The target was PriL, the large subunit of DNA primase from Thermoplasma acidophilum. Its binding site was a mostly helical surface with a mix of charged, polar and hydrophobic side chains. All the structures and binding effects described here were predicted by computer, not measured at the bench.

Target sequence: MILPDRKQILDRELIRRIADTTISGSGHSDGLSEYASIRKAAFAFVESAVLGDQAYSPIENAELAFIVWILAALDENIITARTIIKARDTVEKQLRLVEHYEDLEEFGSRLGIEISVFGEQIGKDHLYRIGVADFATYASRVTGSKYRLSNQIVREGYVYVDEDVMAKVLREAFVSFMFDTLDQIRKEDAIETIKSVLDDLEKIRESYRKAHNVRMIAGKGDASMFPPCMKEIIKNLESGVNVSHMGRLALASFLHKAGYSEDEIVPYFRNAPDFDENITRYQIKHISGEISGTEYTPPKCETMRSNHLCYMDDDPLCHREWMKHPLTYYEVKRRNRKIR

Starting binder, a nanobody numbered sequentially along its chain: QLQLQESGPGLVKPSETLSLTCTVSGGSISSGAGYWGWIRQPPGKGLEWIGHIYHSGRTRYKPSLENRVTISVDTSKNQFSLKLSSVTAADTAVYYCARETYMNDIDSRGQGTLVTVSS

Predicted structure:
């Protein structure tokens, strides 16, 4: 189990020994020393986070410590965020498997959070107590009504919670611990300390660039990133609801600009009550400029609204003052998904 | 509910320093997740990210601006600030303060304040 230890993470002498261990020069501990194994696991963890691999990756305190120094030396905001989120998810799984409550209290203590476990339940499965200030700080980062303070049992400055709420609060506190700890390491000091493995750092950067470039080329098909206006048009077409000519033009031109081919666009229209494949393909060719020489763009948000095609409801990105175009929405969503 | 409010002079002379303060309420800079940032929108143009600060004081700036920008934080007042030196008419914009997630998404923003650079 990871038990956060800032002092161990910041132990520059330990990190230097882990970095400087060579296999080819010493070659004696069954092909790997303990430090070489820690270093290998740390780099593998960072690379898996960069590549978006969500498989559970068990790591210990020493691997976590070396990971922090890798992140400090890389100084790449997105790589840092992805790696810390993967570590967060690893910690949450570990917290749900703890057999002894003393380990939970120790984990909380190392994060500066006092957690108490009671032998007496308060309500069904409410075995844990957290101070209201700590709860408010960290639970605010968790999506869902279950995690709102107004939905908790509160008594005399404490919040009484179940295992799920406890794990979510502690995982968010762990994220803050990681960013706060990383902040204490200067990039120059990290580079100097792990200088013997700088080639491996560059391999991490290369893996990120390749994965990002591949996602940009292949990422055109992720409908979850479409603006609500386009999602609603698609939903109506799939259910056979009549969609206006302007709605169909907006969707087809959006999909074309998002990088969809004619063969990829046509299926979106097959459930329309008046679908004709030949007519649909001709319209797509016209939009792409193949026939007319002029490529069509989807209408901007103002035009979508005036044609009753805007379904922004409570979507926070649609409500930004600078959000003027459905393609801008898609590019922001794609950039944030691929860059994070 | 976290709220951010910009304050500062709306008129700045060329070559002087633009100075703005963001006051945060409904949450704490020192215990808040993410970063505290400044963005701007020049007339008729898109949003431009200026930079951000972590509650510890560590900053990151847009490279083209970094020689003229200073962002600072005062956690005791729950405020952070922007200084942009040697301004020209090109620095005329609506300036917004914001909270960014750790993934650099803007999840809270002030209403903005217009700063005009003019003789």

At the outset, the binder's CDR2 loop met an acidic patch: Tyr54 and His55 hydrogen-bonded to target Asp180, Ser56 and Arg58 engaged target Asp183, and Arg60 paired with target Asp75. CDR1 touched target Arg141. In CDR3, Tyr102 lay against target Val175 and Phe179, and Met103 against target Ala81.

The first candidate carried Ala33Ser/Asp105Gln, in CDR1 and CDR3, and computed binding went down. Binder Ala33 had rested on target Arg141, while Asp105 had no steady partner. The variant could not be placed reliably, so its contacts offered no explanation. The starting sequence remained the working design.

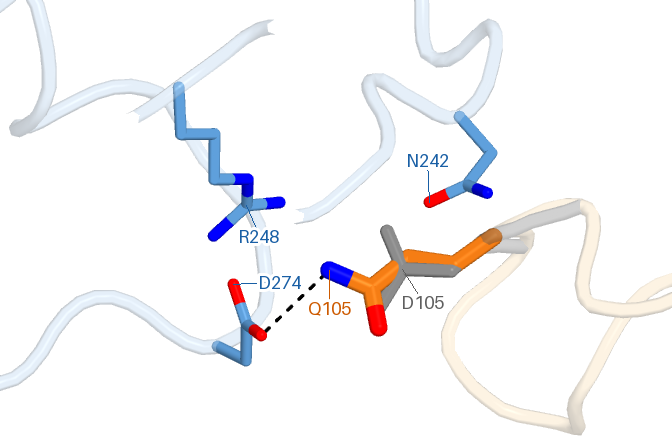
Asp105Gln with target Asn242, Arg248 and Asp274 in blue, the old side chain gray and the new one orange, with the old binder laid onto the new pose. The close-ups each come from a single predicted structure, whose polar contacts are dashed; the description keeps to bonds found in a majority of the models.

Next came Ala33Gly/Gly34Tyr in CDR1, and computed binding rose sharply. Binder Gly33 only grazed target Ser176 and Phe179, but position 34, previously without a partner, now leaned on target Arg141 and hydrogen-bonded to it. The backbone of binder Gly32 took over from Ser31 in bonding to that arginine and also reached target Ser176. An aromatic ring suits arginine's flat charged group, and glycine may have let the loop settle closer, though neither substitution was tested alone. Both entered the working design.

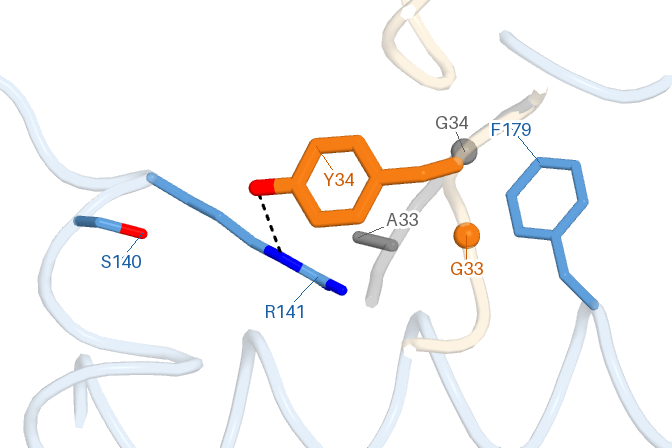
Ala33Gly/Gly34Tyr, binders overlaid, with target Ser140, Arg141 and Phe179.

Gly33Ala/Arg58Gln, spanning CDR1 and CDR2, underperformed badly in silico. Binder Arg58 had formed a salt bridge with target Asp183, which neutral glutamine cannot do, and alanine returned a methyl group to a position near target Phe179. Either change could have hurt, and no dependable pose emerged. The pair was dropped.

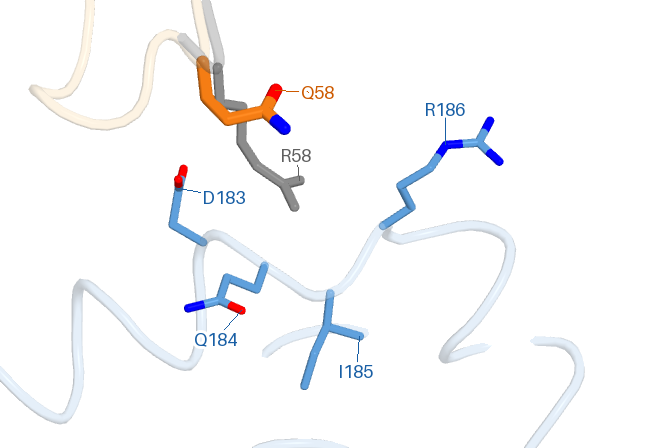
Arg58Gln with target Asp183, Gln184, Ile185 and Arg186.

With Gly33Ala/Tyr102Val, computed binding fell far below that of the working design. In CDR3, Tyr102 had covered target Ile85, Val175 and Phe179 and hydrogen-bonded to target Arg88 and Glu172. Valine lacks both the reach and the hydroxyl, but the pose was uncertain and the alanine may have shared the blame.

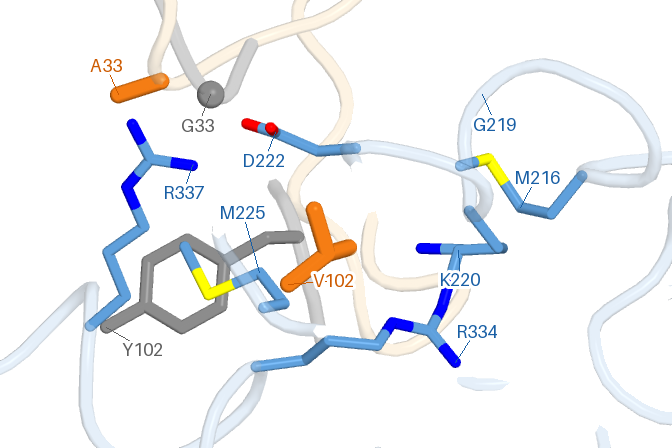
Gly33Ala/Tyr102Val, binders overlaid, with target residues including Met216, Lys220 and Arg334.

Ser56Asp, in CDR2, sent computed binding steeply down and was discarded. The serine had hydrogen-bonded to target Asp183. Putting one carboxylate beside another probably caused repulsion, although there was no trustworthy pose to show it.

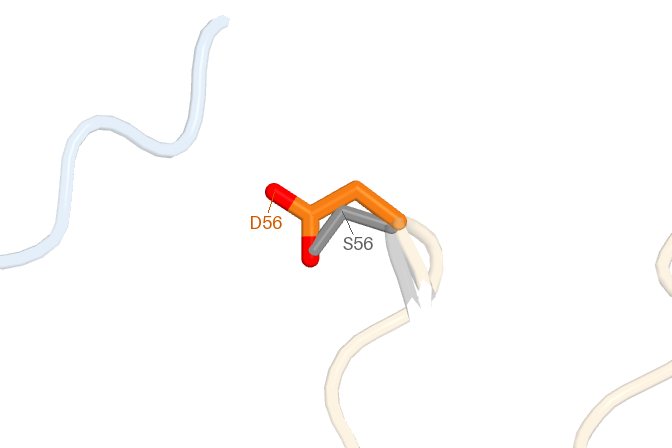
Ser56Asp, binders overlaid, with no target residue near enough to draw.

The next candidate, Asn104Gly in CDR3, outperformed the working design in silico. The asparagine had rested against target His286, whereas glycine hydrogen-bonded to it through the backbone. Binder Tyr102 gained contact with target Ala81, and binder Met103 with target Ile78, suggesting that losing the side chain let the loop fit more snugly. Gly104 was carried forward.

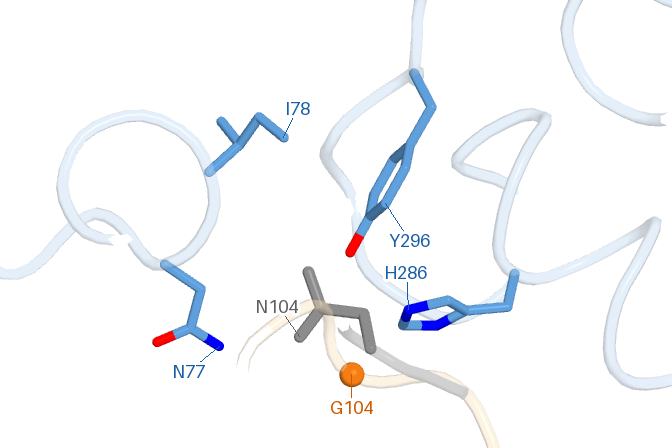
Asn104Gly with target Asn77, Ile78, His286 and Tyr296.

One position along, Asp105His lowered computed binding. By now the aspartate sat against target His245 and hydrogen-bonded to it. Histidine stayed against that residue but bonded to its backbone. Meanwhile, binder Met103 traded target Ile78 and Tyr296 for Ile85 and Met246, and binder Tyr34 no longer lay against target Arg141. These rearrangements may have cost more than they returned, and the aspartate stayed.

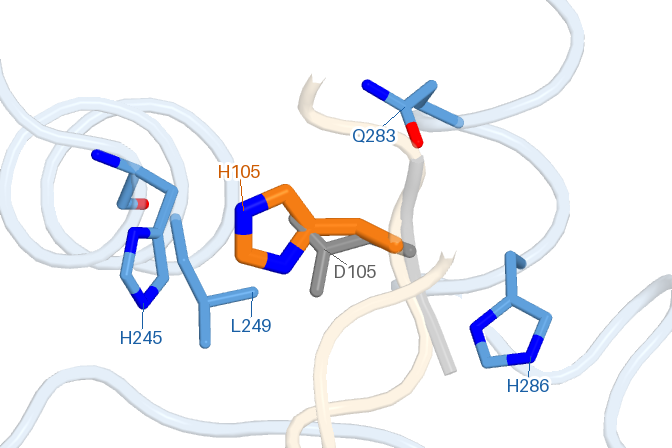
Asp105His with target His245, Leu249, Gln283 and His286.

Back in CDR2, Tyr54Arg underperformed in silico by a wide margin. The tyrosine had lain against target Phe179 and Asp183 while hydrogen-bonding to Asp180. Arginine kept that packing and formed salt bridges with both aspartates. However, binder Arg58 lost its own bridge to target Asp183, and CDR1 lost a bond to target Ser176 and packing against Arg141. The two binder arginines may have competed for one acid. Tyrosine was retained.

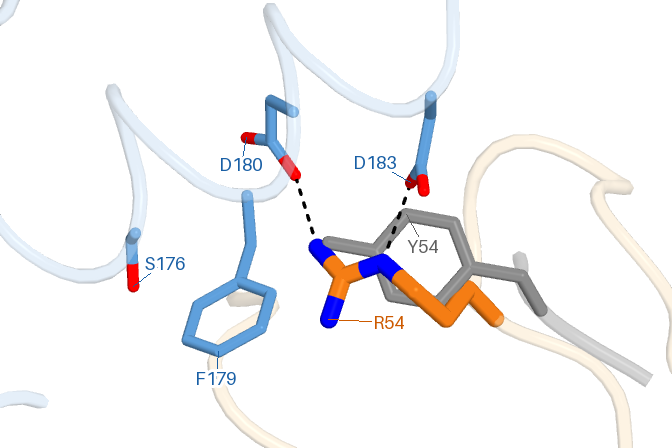
Tyr54Arg with target Ser176, Phe179, Asp180 and Asp183.

When Thr101Gln was tried in CDR3, computed binding went down. Threonine had nestled against target His245, while glutamine hydrogen-bonded to target Arg340 in a shifted pose. The binder's framework also lost contacts, from Gln41 to target Asn278 and from Leu47 to target Asn278 and Ile279. Perhaps the longer side chain did not fit the original space. The working design kept threonine.

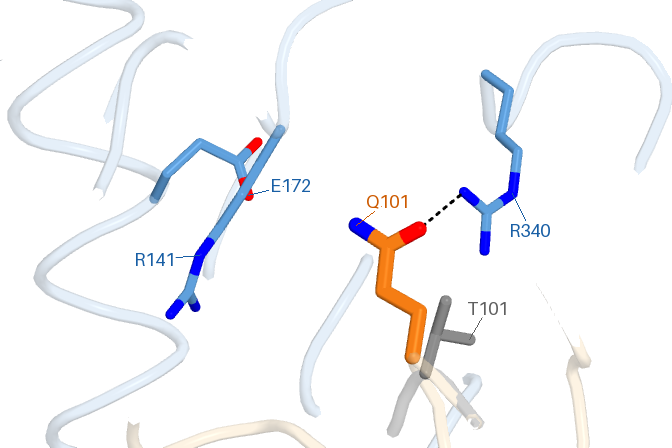
Thr101Gln, binders overlaid, with target Arg141, Glu172 and Arg340.

Asp105Asn, in the same loop, underperformed in silico and was set aside. Despite its similar shape, asparagine gave up the hold on target His245 and only brushed His286, Ser292 and Tyr296. The binder moved and shed the same framework contacts. For a side chain this small, the negative charge may have helped keep it in place.

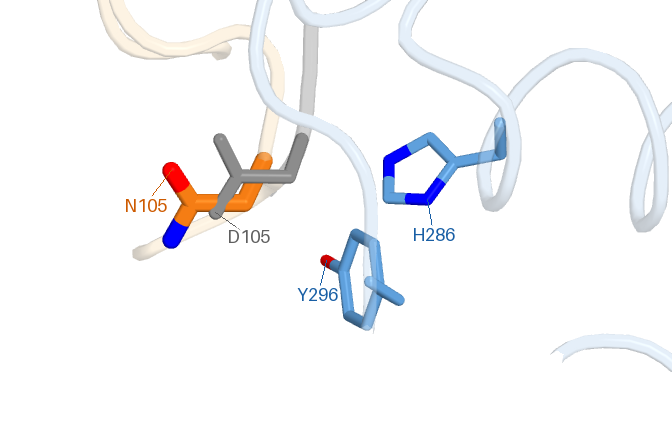
Asp105Asn, binders overlaid, with target His286 and Tyr296.

Then came Asp105Trp, and computed binding went up. Where aspartate had engaged only target His245, tryptophan spread across His245, Arg248, Leu249, Ala252 and Gln283. Its broad ring apparently covered enough surface to repay the lost charge and hydrogen bond, something the smaller replacements had not offered. Trp105 joined the working design.

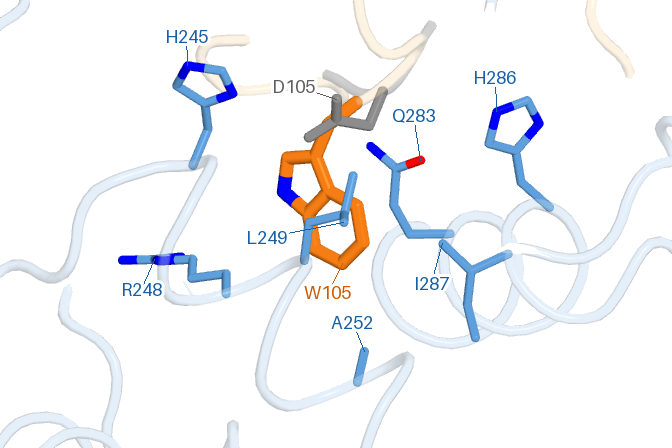
Asp105Trp with target residues including His245, Arg248, Leu249, Ala252 and Gln283.

Next door in CDR3, Ile106Gln brought a large drop in computed binding. Isoleucine had pressed against target Tyr282, its backbone bonded to target Gln283. With glutamine the pose shifted, the backbone bonded to target Asp276 instead, and the framework contacts from binder Gln41 and Leu47 to target Asn278 and Ile279 broke. A hydrophobic side chain seemed to anchor this edge, and isoleucine stayed.

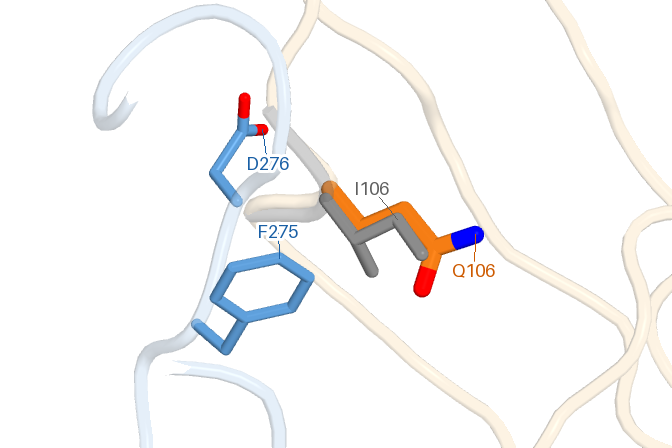
Ile106Gln, binders overlaid, with target Phe275 and Asp276.

The CDR1 candidate Gly33Val/Tyr35Val greatly underperformed in silico and was not kept. Both original residues had only skimmed target Phe179, and the variant had no reliable placement, so the contacts explained little. Branched valines might have distorted the loop, but the two substitutions' effects could not be separated.

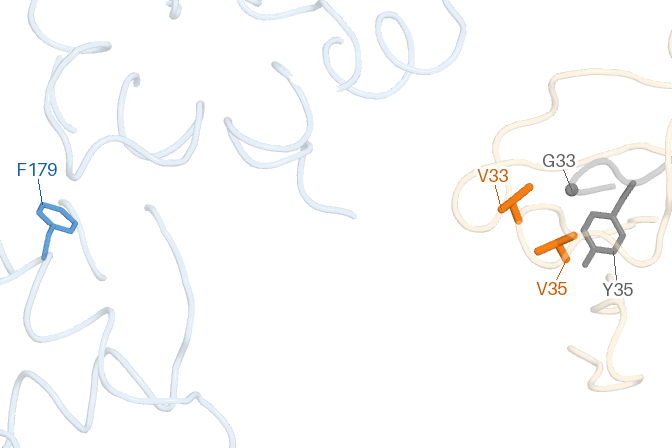
Gly33Val/Tyr35Val with target Phe179.

With Trp105Ser/Ile106Gln in CDR3, computed binding dropped heavily. The tryptophan's broad footprint and the isoleucine's contact with target Tyr282 both disappeared. In a shifted pose, serine hydrogen-bonded to target Asn236 and Ser239, and glutamine scarcely reached target Val241. Ile106Gln had been very costly alone, so the serine's share was unclear. Neither was adopted.

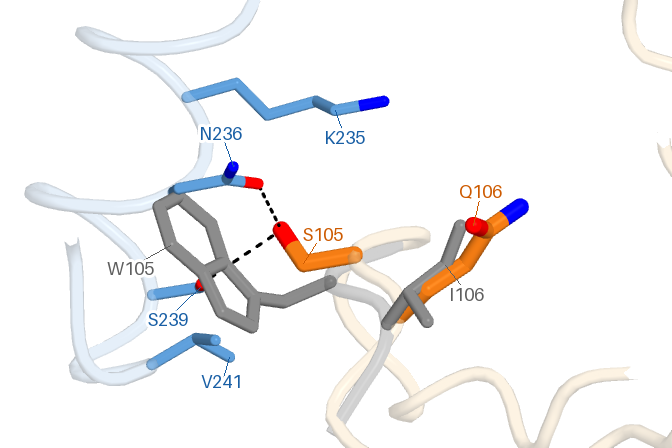
Trp105Ser/Ile106Gln, binders overlaid, with target Lys235, Asn236, Ser239 and Val241.

The best design overall therefore carried Ala33Gly/Gly34Tyr/Asn104Gly/Asp105Trp. It far outperformed the start in silico, and its interface was predicted with confidence.

Final sequence: QLQLQESGPGLVKPSETLSLTCTVSGGSISSGGYYWGWIRQPPGKGLEWIGHIYHSGRTRYKPSLENRVTISVDTSKNQFSLKLSSVTAADTAVYYCARETYMGWIDSRGQGTLVTVSS

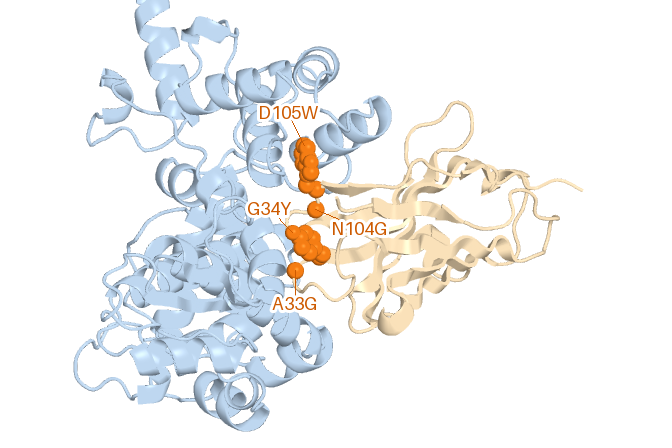
The whole final complex, with the target pale blue, the binder pale orange and the side chains that differ from the start as orange spheres.

So what did this target want from a binder? In CDR1, the predictions favored glycine at 33 together with tyrosine at 34, the ring lying on target Arg141. In CDR2, they favored hydrogen-bonding Tyr54, His55 and Ser56 facing target Asp180 and Asp183, with the positive charges of binder Arg58 and Arg60 paired to target Asp183 and Asp75.

In CDR3, they favored compact Thr101, glycine at 104, and large hydrophobic or aromatic side chains around it: Tyr102 on target Val175 and Phe179, Met103 on target Ile78 and Ala81, Trp105 across target His245 and Leu249, and Ile106 on target Tyr282. The binder's framework residues Gln41, Leu47 and Trp49 extended that surface along target Asn278 to Tyr282.

The binder substitutions to avoid, by these predictions, were aspartate at 56, arginine at 54, glutamine at 101 or 106, and histidine or asparagine at 105. Computed binding did best when new contacts were added while the CDR2 network and the framework contacts stayed in place.